# Minibinder design review: a Bdellovibrio nucleotidyl transferase domain protein

The target is a polymerase nucleotidyl transferase domain-containing protein from Bdellovibrio bacteriovorus.

Target sequence: MVSGKFVLRLEPGLHQALKEEASRNGESLNQLCNRKLKSFKALDLDLPLEEIIKVFSPQGVVLFGSQVRGQATEKSDIDILVVLGPQVKMDREFYRRWDQLGVGEKYSPQFVALPKPGEPVGSLWLENAIEGEILYDLNGNVKKVFRDIRGDIAKGLYIKKMSHGQGYWIRQGENAK

Starting minibinder: MTAEEFIEIFKNSRNPSFREFGKELEKAKTKKEKLKVVGKWMKKAKSTEMAVASEYREELLLEEQ

Folding the sequences together gives this model.
Amino acid sequence: MVSGKFVLRLEPGLHQALKEEASRNGESLNQLCNRKLKSFKALDLDLPLEEIIKVFSPQGVVLFGSQVRGQATEKSDIDILVVLGPQVKMDREFYRRWDQLGVGEKYSPQFVALPKPGEPVGSLWLENAIEGEILYDLNGNVKKVFRDIRGDIAKGLYIKKMSHGQGYWIRQGENAK
Amino acid sequence: MTAEEFIEIFKNSRNPSFREFGKELEKAKTKKEKLKVVGKWMKKAKSTEMAVASEYREELLLEEQ
């Protein structure tokens, strides 16, 4: 398993241009480069990441489900989490706008608001924090939420159980199991 | 969260599997030994445990030697 750290030497002009773009976007150089490098996965899946960003102005975009587990088949849905601002309410209009992108029926978008600090989360967020691959993360907010969730799991506040071959989550109170 | 903070969280976890992991990590004295404990544990880990262990490993790799 690799650390995710390595040295990349860039032409000075490219380095400067990336730095300026990251500044304009309000993200770190690492965030920008990760997003651009992750675009290979979006291209492999024909996912129009830049158009999704333009249309929804999301806090983040996360690939999850069978695609990230390496269990996808040609018939598998491509599960995409579209993370919106914390005060955004669920609206059927988001799904209509998704359809207007013309990406086809194989994509399964889920629109969620970024959780507030300390807010309990449901199974969708728990699954993404465990297995999700972040394709876009404005200001690192999705990464921070994932880290907070993983910390809660480490504390034993959320435990995944198996019943009849299906996983489900239990939120623990004061007692650990 | 630092690698040291993770170990204290694991040791005090409400989840017995994480408590065992934390105790094994505490016994390991060097970064190299701790990385072996992580690798061994991850081979048997469920997906939830894997994700948490991977985050610990990232923090451990950031430590000075």
């Amino acid at each position: 398993m690799v650390s995710g750290k390595f040295v990349l030497r860039l032409e000075p002009g490219l380095h400067q241009a990336l730095k300026e773009e990251a500044s304009r976007n309000g993200e770190s150089l690492n965030q920008l480069c990760n997003r651009k490098l992750k675009s290979f996965k979006a291209l492999d899946l024909d996912l129009p990441l830049e158009e999704i960003i333009k249309v929804f102005s999301p806090q983040g975009v996360v690939l999850f489900g069978s695609q990230v587990r390496g269990q996808a088949t040609e018939k598998s849905d491509i599960d995409i989490l579209v993370v919106l601002g914390p005060q955004v309410k669920m609206d059927r209009e988001f799904y209509r706008r998704w359809d207007q992108l013309g990406v086809g029926e194989k994509y399964s978008p889920q629109f969620v608001a970024l959780p507030k600090p300390g807010e309990p989360v449901g199974s969708l967020w728990l699954e993404n924090a465990i297995e999700g691959e972040i394709l876009y993360d404005l200001n690192g907010n999705v990464k921070k939420v994932f880290r907070d969730i993983r910390g809660d799991i480490a504390k034993g506040l959320y435990i995944k159980k198996m019943s009849h071959g299906q996983g489900y989550w239990i939120r623990q109170g004061e007692n650990a199991k | 969260m630092t690698a040291e903070e993770f170990i204290e969280i694991f040791k005090n976890s409400r989840n017995p599997s994480f408590r065992e992991f934390g105790k094994e990590l505490e016994k390991a004295k060097t970064k190299k030994e701790k990385l072996k404990v992580v690798g061994k544990w991850m081979k048997k880990a469920k997906s939830t445990e894997m994700a948490v262990a991977s985050e610990y490993r990232e923090e451990l790799l950031l430590e000075e030697q």

None of these binders has been made or assayed; all structures and binding effects are predictions.

## Trial 1: Leu62→Ala

Binder Leu62, in helix 4, has no lasting contact with the target. In predicted binding, Leu62→Ala is neither a gain nor a loss, so the starting sequence remains the working design. Alanine makes no contact either, which suggests that this side chain contributes little.

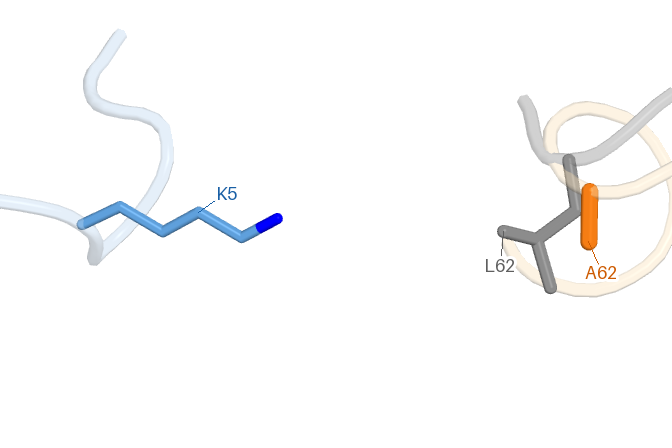
Leu62→Ala with target Lys5, showing the old side chain in gray, the new one in orange and the target in blue. The close-ups each come from a single predicted structure, whose polar contacts are dashed; a bond that most other predictions lack is treated as absent in the text.

## Trial 2: Met1→Arg and Ser47→Pro

Binder Met1 grazes target Gly151, and Ser47, in helix 4, grazes target Ile130. With both edits, modelled binding rises, and the pair is kept. Arg1 hydrogen-bonds to the backbone of target Arg147, while Pro47 stays peripheral. Binder Arg14 gains a hydrogen bond to the backbone of target Gln172, and binder Glu55 loses its packing and salt bridge with target Arg147. Arginine's reach or proline's rigidity could be responsible, but neither edit is isolated.

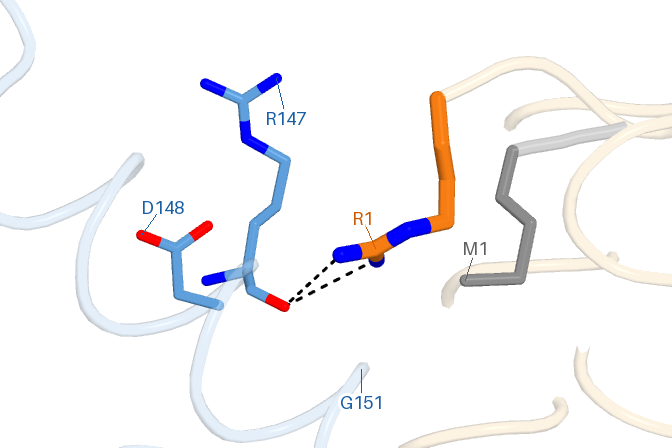
Met1→Arg with target Arg147, Asp148 and Gly151.

## Trial 3: Ser13→Phe

Binder loop residue Ser13 hydrogen-bonds to the backbone of target Ala154 and Lys155 and rests against that lysine. Applied to the working design, Ser13→Phe is predicted to disfavor binding strongly and is dropped. No reliable bound arrangement emerges, probably because phenylalanine lacks the hydroxyl and is too bulky to sit so near the target backbone.

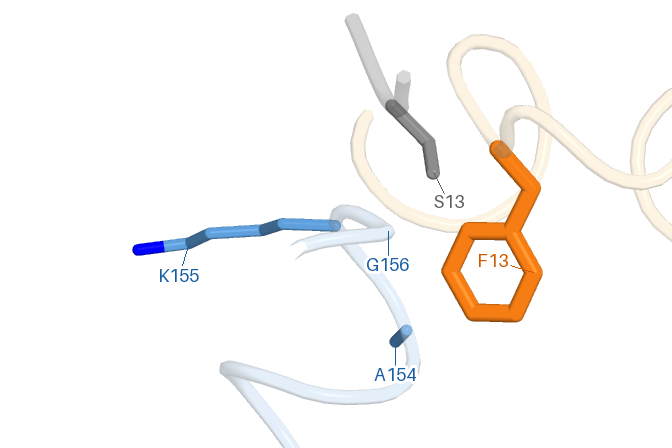
Ser13→Phe with target Ala154, Lys155 and Gly156.

## Trial 4: Glu55→Gln and Gln65→Asn

Binder Glu55, in helix 4, forms a salt bridge with target Arg150; the terminal Gln65 has no stable contact. Relative to the working design, the pair strengthens the computed association and is carried forward. Gln55 lies against target Arg147 and Arg150 and hydrogen-bonds to the former's backbone, while binder Glu58 gains a salt bridge with that same Arg147. Binder Arg1 loses its backbone bond and sits near the like-charged target Lys155. An amide can donate a hydrogen bond where a carboxylate cannot, but with paired edits and mixed contact changes, the source of the gain is uncertain.

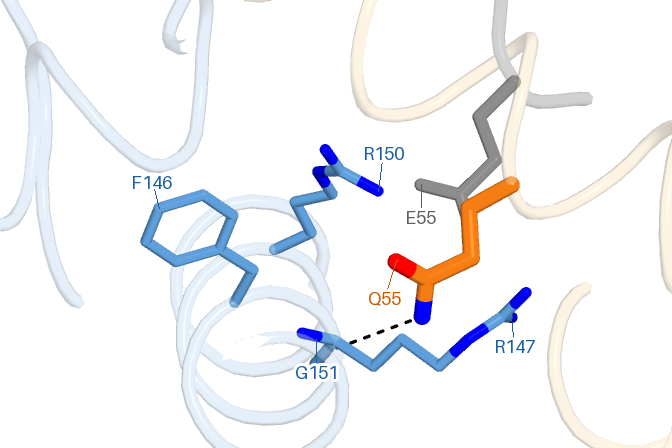
Glu55→Gln with target Phe146, Arg147, Arg150 and Gly151.

## Trial 5: Ser13→Phe and Arg57→Gln

Binder Ser13 still bonds to the backbone of target Ala154 and Lys155, while Arg57, in helix 4, lies off the interface. In predicted binding, the pair is a large step backward and is discarded. The complex cannot be modelled with confidence. Given trial 3, phenylalanine is probably explanation enough.

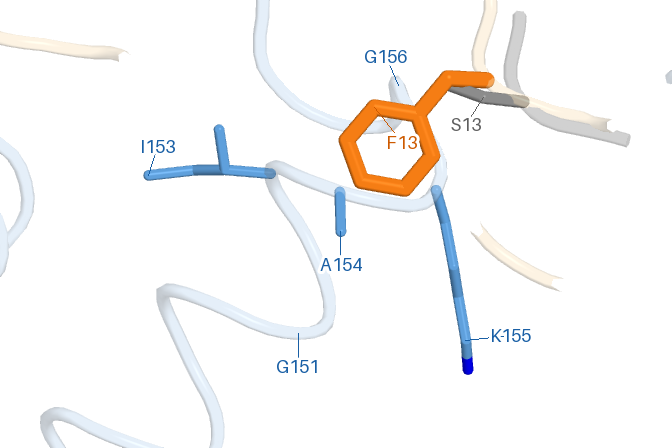
Ser13→Phe laid onto the working design's pose, with target Ala154, Lys155 and Gly156.

## Trial 6: Arg14→Glu and Gln55→Met

Binder loop residue Arg14 shares a backbone hydrogen bond with target Lys155, leans on Gly156, and bonds to the target backbone at Gly173, Glu174 and Ala176. Binder Gln55 engages target Arg147 and Arg150. With both replaced, modelled binding drops sharply, and the working design stands. No dependable placement is found. Both edits remove side-chain hydrogen-bond donors, so either could be responsible.

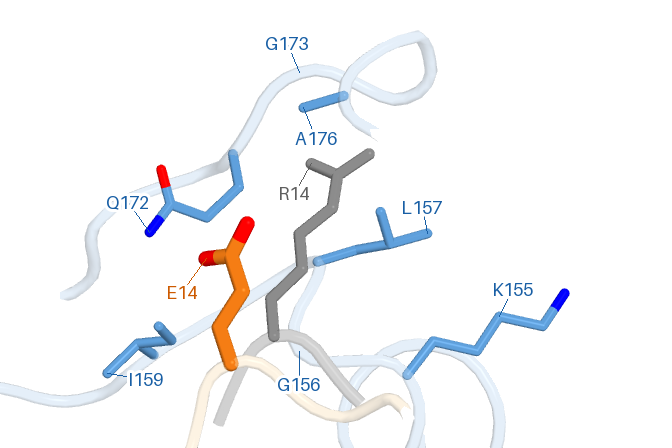
Arg14→Glu laid onto the working design's pose, with target Lys155, Gly156, Gly173 and Ala176.

## Trial 7: Phe6→Leu and Ser54→Asp

Neither binder Phe6, in helix 1, nor Ser54, in helix 4, holds a contact with the target. Applied together, the edits are predicted to disfavor binding heavily and are not kept. The new residues also make no contact, so the interface does not explain the loss. A disturbance of the binder's own fold is one possibility.

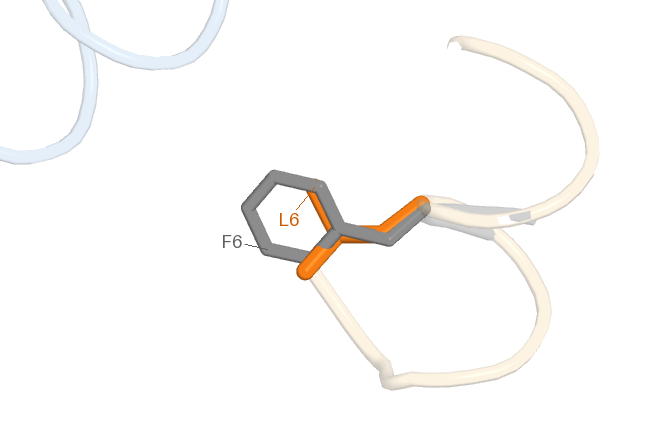
Phe6→Leu with the old binder laid onto the new pose and no target residue near enough to draw.

## Trial 8: Val52→Leu and Arg57→His

Binder Val52, in helix 4, nestles against target Arg150, Ile153 and Ala154; binder Arg57 has no regular partner on the target. The pair greatly weakens the computed association and is set aside. The binder's position becomes uncertain. Leucine may overfill a site that fits valine, though histidine's share is unknown.

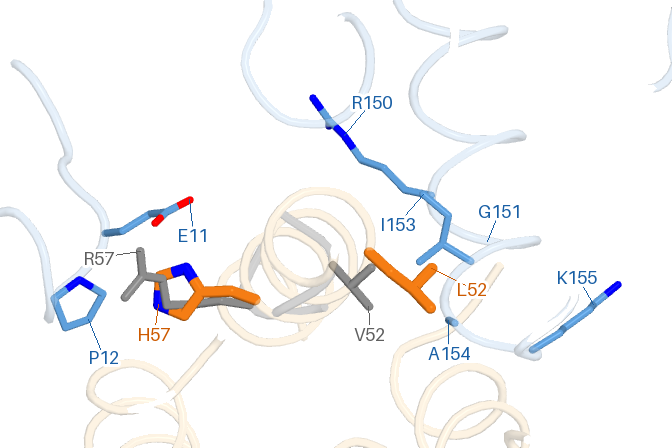
Val52→Leu and Arg57→His laid onto the working design's pose, with target Pro12, Arg150, Ile153 and Ala154.

## Trial 9: Leu35→Ala and Ala51→Arg

Binder Leu35, in helix 3, is off the interface, while Ala51, in helix 4, sits against target Ile130. For predicted binding, the pair is a major setback and is dropped. No trustworthy complex results. Arginine may crowd a nonpolar contact with bulk and charge, or losing leucine may loosen the binder's core.

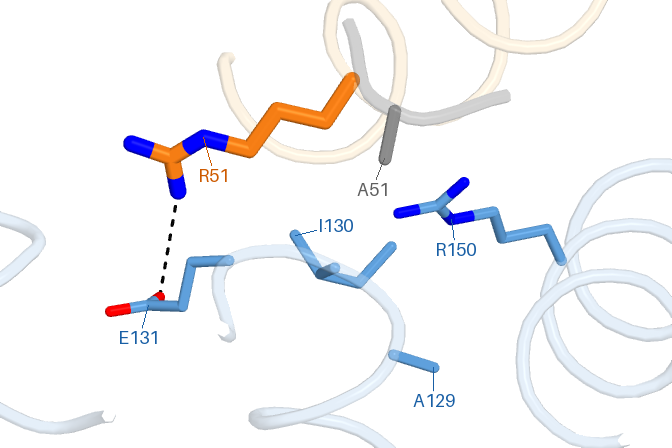
Ala51→Arg with target Ala129, Ile130, Glu131 and Arg150.

## Trial 10: Val52→Leu and Leu61→Arg

In binder helix 4, Val52 meets target Arg150, Ile153 and Ala154, and Leu61 touches target Pro12. Modelled binding falls steeply with these edits, and neither is kept. The bound arrangement is again unresolved. Suspicion falls on Val52→Leu, shared with trial 8, although replacing Leu61 could also cost a nonpolar contact.

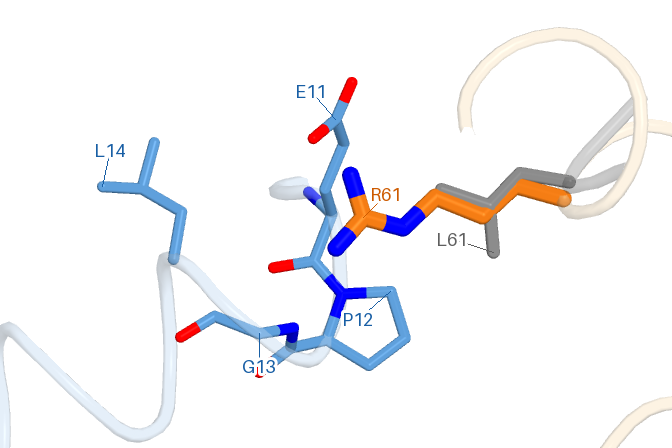
Leu61→Arg laid onto the working design's pose, with target Glu11, Pro12, Gly13 and Leu14.

## Trial 11: Thr48→Val and Ala51→Ile

Binder Thr48, in helix 4, contacts target Ile130 and Ile153, and binder Ala51 also meets Ile130. Applied to the working design, the pair is expected to disfavor binding strongly and is rejected. The variant has no well-defined placement. Added hydrophobicity is evidently not enough; isoleucine, like arginine, may be too large for position 51.

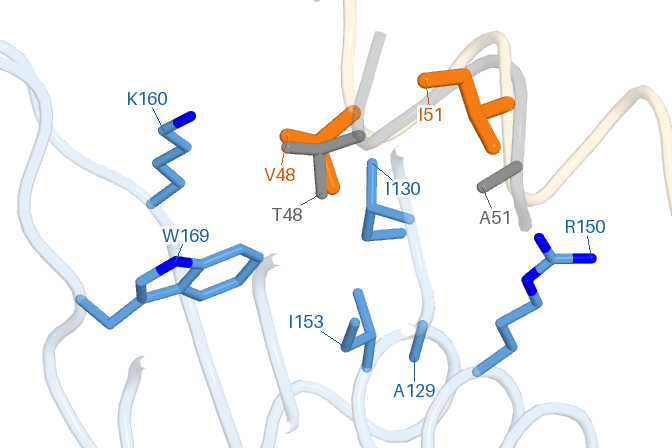
Thr48→Val and Ala51→Ile with target Ile130, Ile153, Lys160 and Trp169.

## Trial 12: Thr48→Pro

This edit changes only binder Thr48, which lies against target Ile130 and Ile153. Relative to the working design, it strengthens the predicted association and is adopted. Pro48 keeps the contact with target Ile130 and meets Lys160 and Trp169 in place of Ile153. Its compact ring probably suits the aromatic tryptophan, and proline is often well tolerated near the start of a helix.

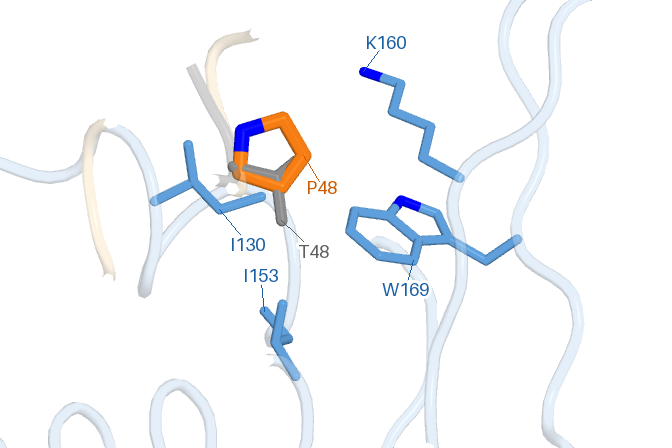
Thr48→Pro with target Ile130, Ile153, Lys160 and Trp169.

## Trial 13: Arg14→Pro and Glu59→Asp

Binder Arg14 now bonds to the target backbone at Lys155, Gln172 and Asn175 and lies along Gly156 and Leu157. Binder Glu59, in helix 4, brushes target Arg147. In computed binding, the pair is a large step backward and is discarded.

The binder shifts. Pro14 touches target Lys155 and Gly156 without hydrogen bonding, binder Ser13 loses its hold on target Lys155, and binder Val52 leaves target Ala154. New salt bridges, from binder Asp59 to target Arg147 and binder Glu58 to target Lys143, do not compensate. The likely cause is that proline has neither a backbone NH nor side-chain donors.

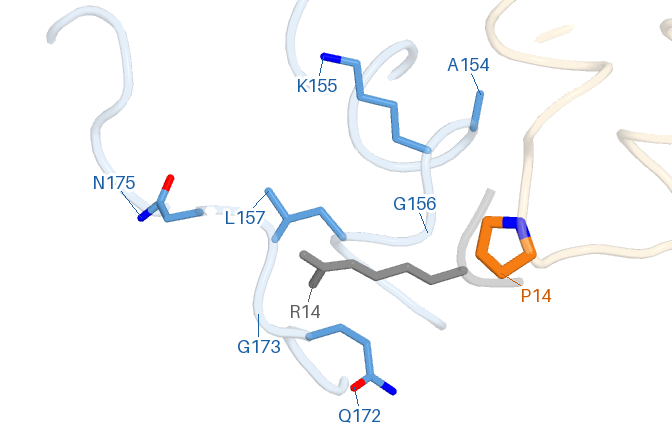
Arg14→Pro with target Lys155, Gly156, Leu157, Gln172 and Asn175.

## Trial 14: Ile9→Met and Pro16→Glu

Binder Ile9, in helix 1, rests on target Ala154 and Lys155; Pro16, in binder helix 2, is off the interface. With both edits, modelled binding holds steady, and the working design is unchanged. Met9 covers the same target residues and Glu16 makes no contact, suggesting that position 9 accepts another nonpolar side chain of similar size.

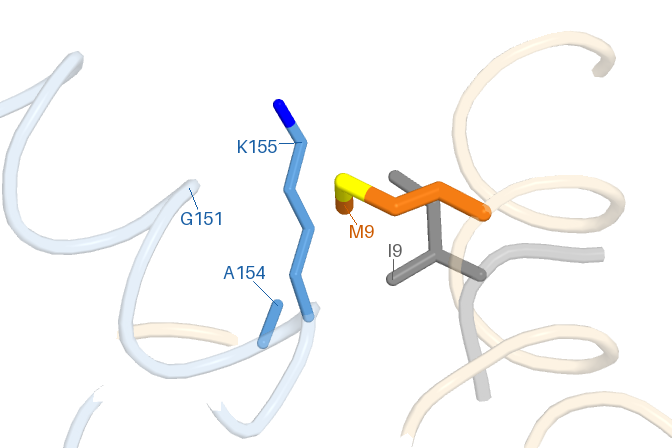
Ile9→Met with target Gly151, Ala154 and Lys155.

## Trial 15: Arg14→Asp and Arg57→Ile

Binder Arg14 reaches from target Lys155 across to Gln172 and Asn175, while binder Arg57 stays clear of the target. Together, the edits are predicted to disfavor binding severely and are dropped. Asp14 retains the backbone bond with target Lys155 and the contact with Gly156, but loses Leu157, Gln172 and Asn175. Binder Ile57 makes no contact. The arginine side chain at 14 therefore seems important, though an effect at 57 cannot be excluded.

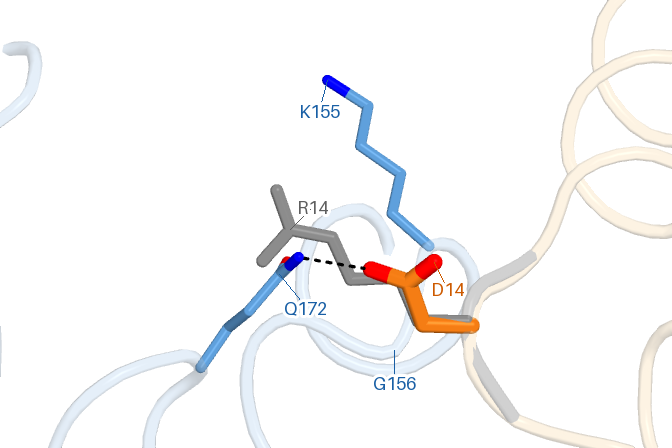
Arg14→Asp with target Lys155, Gly156 and Gln172, the old binder laid onto the new pose.

## Trial 16: Gln55→Glu

Binder Gln55 lies against target Arg147 and Arg150, hydrogen-bonding to the former's backbone and to the latter. Restoring glutamate leaves the computed association about the same, so glutamine stays. Glu55 forms salt bridges with both arginines, binder Arg1 regains its bond to the backbone of target Arg147, and binder Glu58 loses its salt bridge. These exchanges appear to cancel, which cautions against crediting glutamine alone for trial 4.

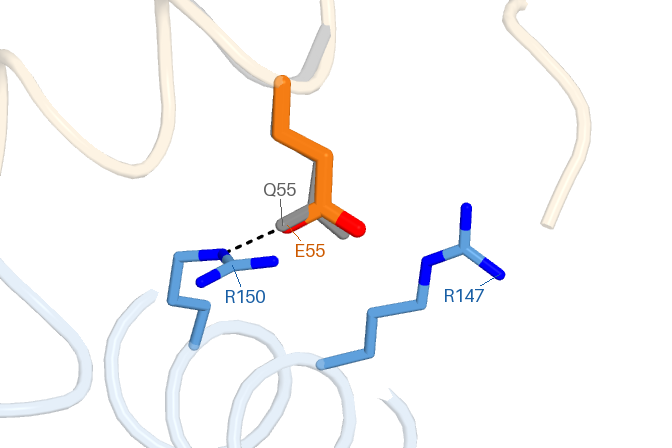
Gln55→Glu with target Arg147 and Arg150, the old binder laid onto the new pose.

## Met1→Arg, Ser47→Pro, Thr48→Pro, Glu55→Gln and Gln65→Asn together

The best design overall is the one reached in trial 12. It is predicted to bind far better than the start, and its interface is modelled with confidence.

Final sequence: RTAEEFIEIFKNSRNPSFREFGKELEKAKTKKEKLKVVGKWMKKAKPPEMAVASQYREELLLEEN

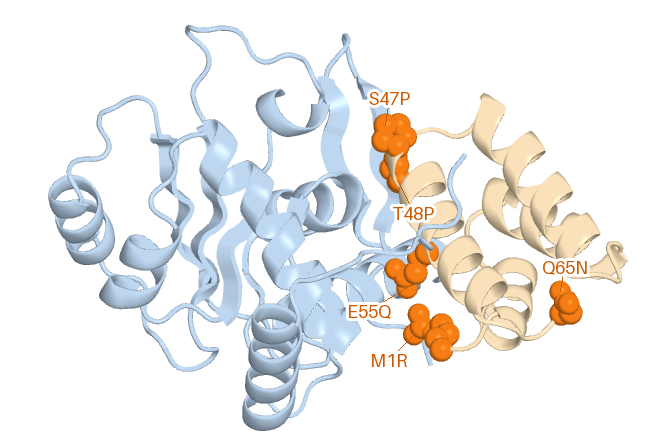
The final complex, with the target pale blue, the binder pale orange and side chains that differ from the start as orange spheres.

## What this target wants

The predictions favor close nonpolar cover of target Ile130, Ile153 and Ala154. Binder Ile9, Phe10 and Phe18 provide part of it, with methionine also accepted at 9. Helix 4 supplies the rest through compact side chains: Ala51, Val52 and Pro48, which also meets target Trp169 and is the only gain traced to a single edit.

They also favor hydrogen bonds to the target backbone from a small serine at binder position 13 and a long arginine at 14. Facing target Arg147 and Arg150, either glutamine or glutamate serves at 55, and binder Glu58 adds a salt bridge when 55 is glutamine.

The predictions argue against phenylalanine at 13 and, on the evidence of paired edits, against acidic residues or proline at 14 and larger side chains at 51 or 52. Positions without target contact also deserve care, since Phe6→Leu with Ser54→Asp greatly reduces predicted binding.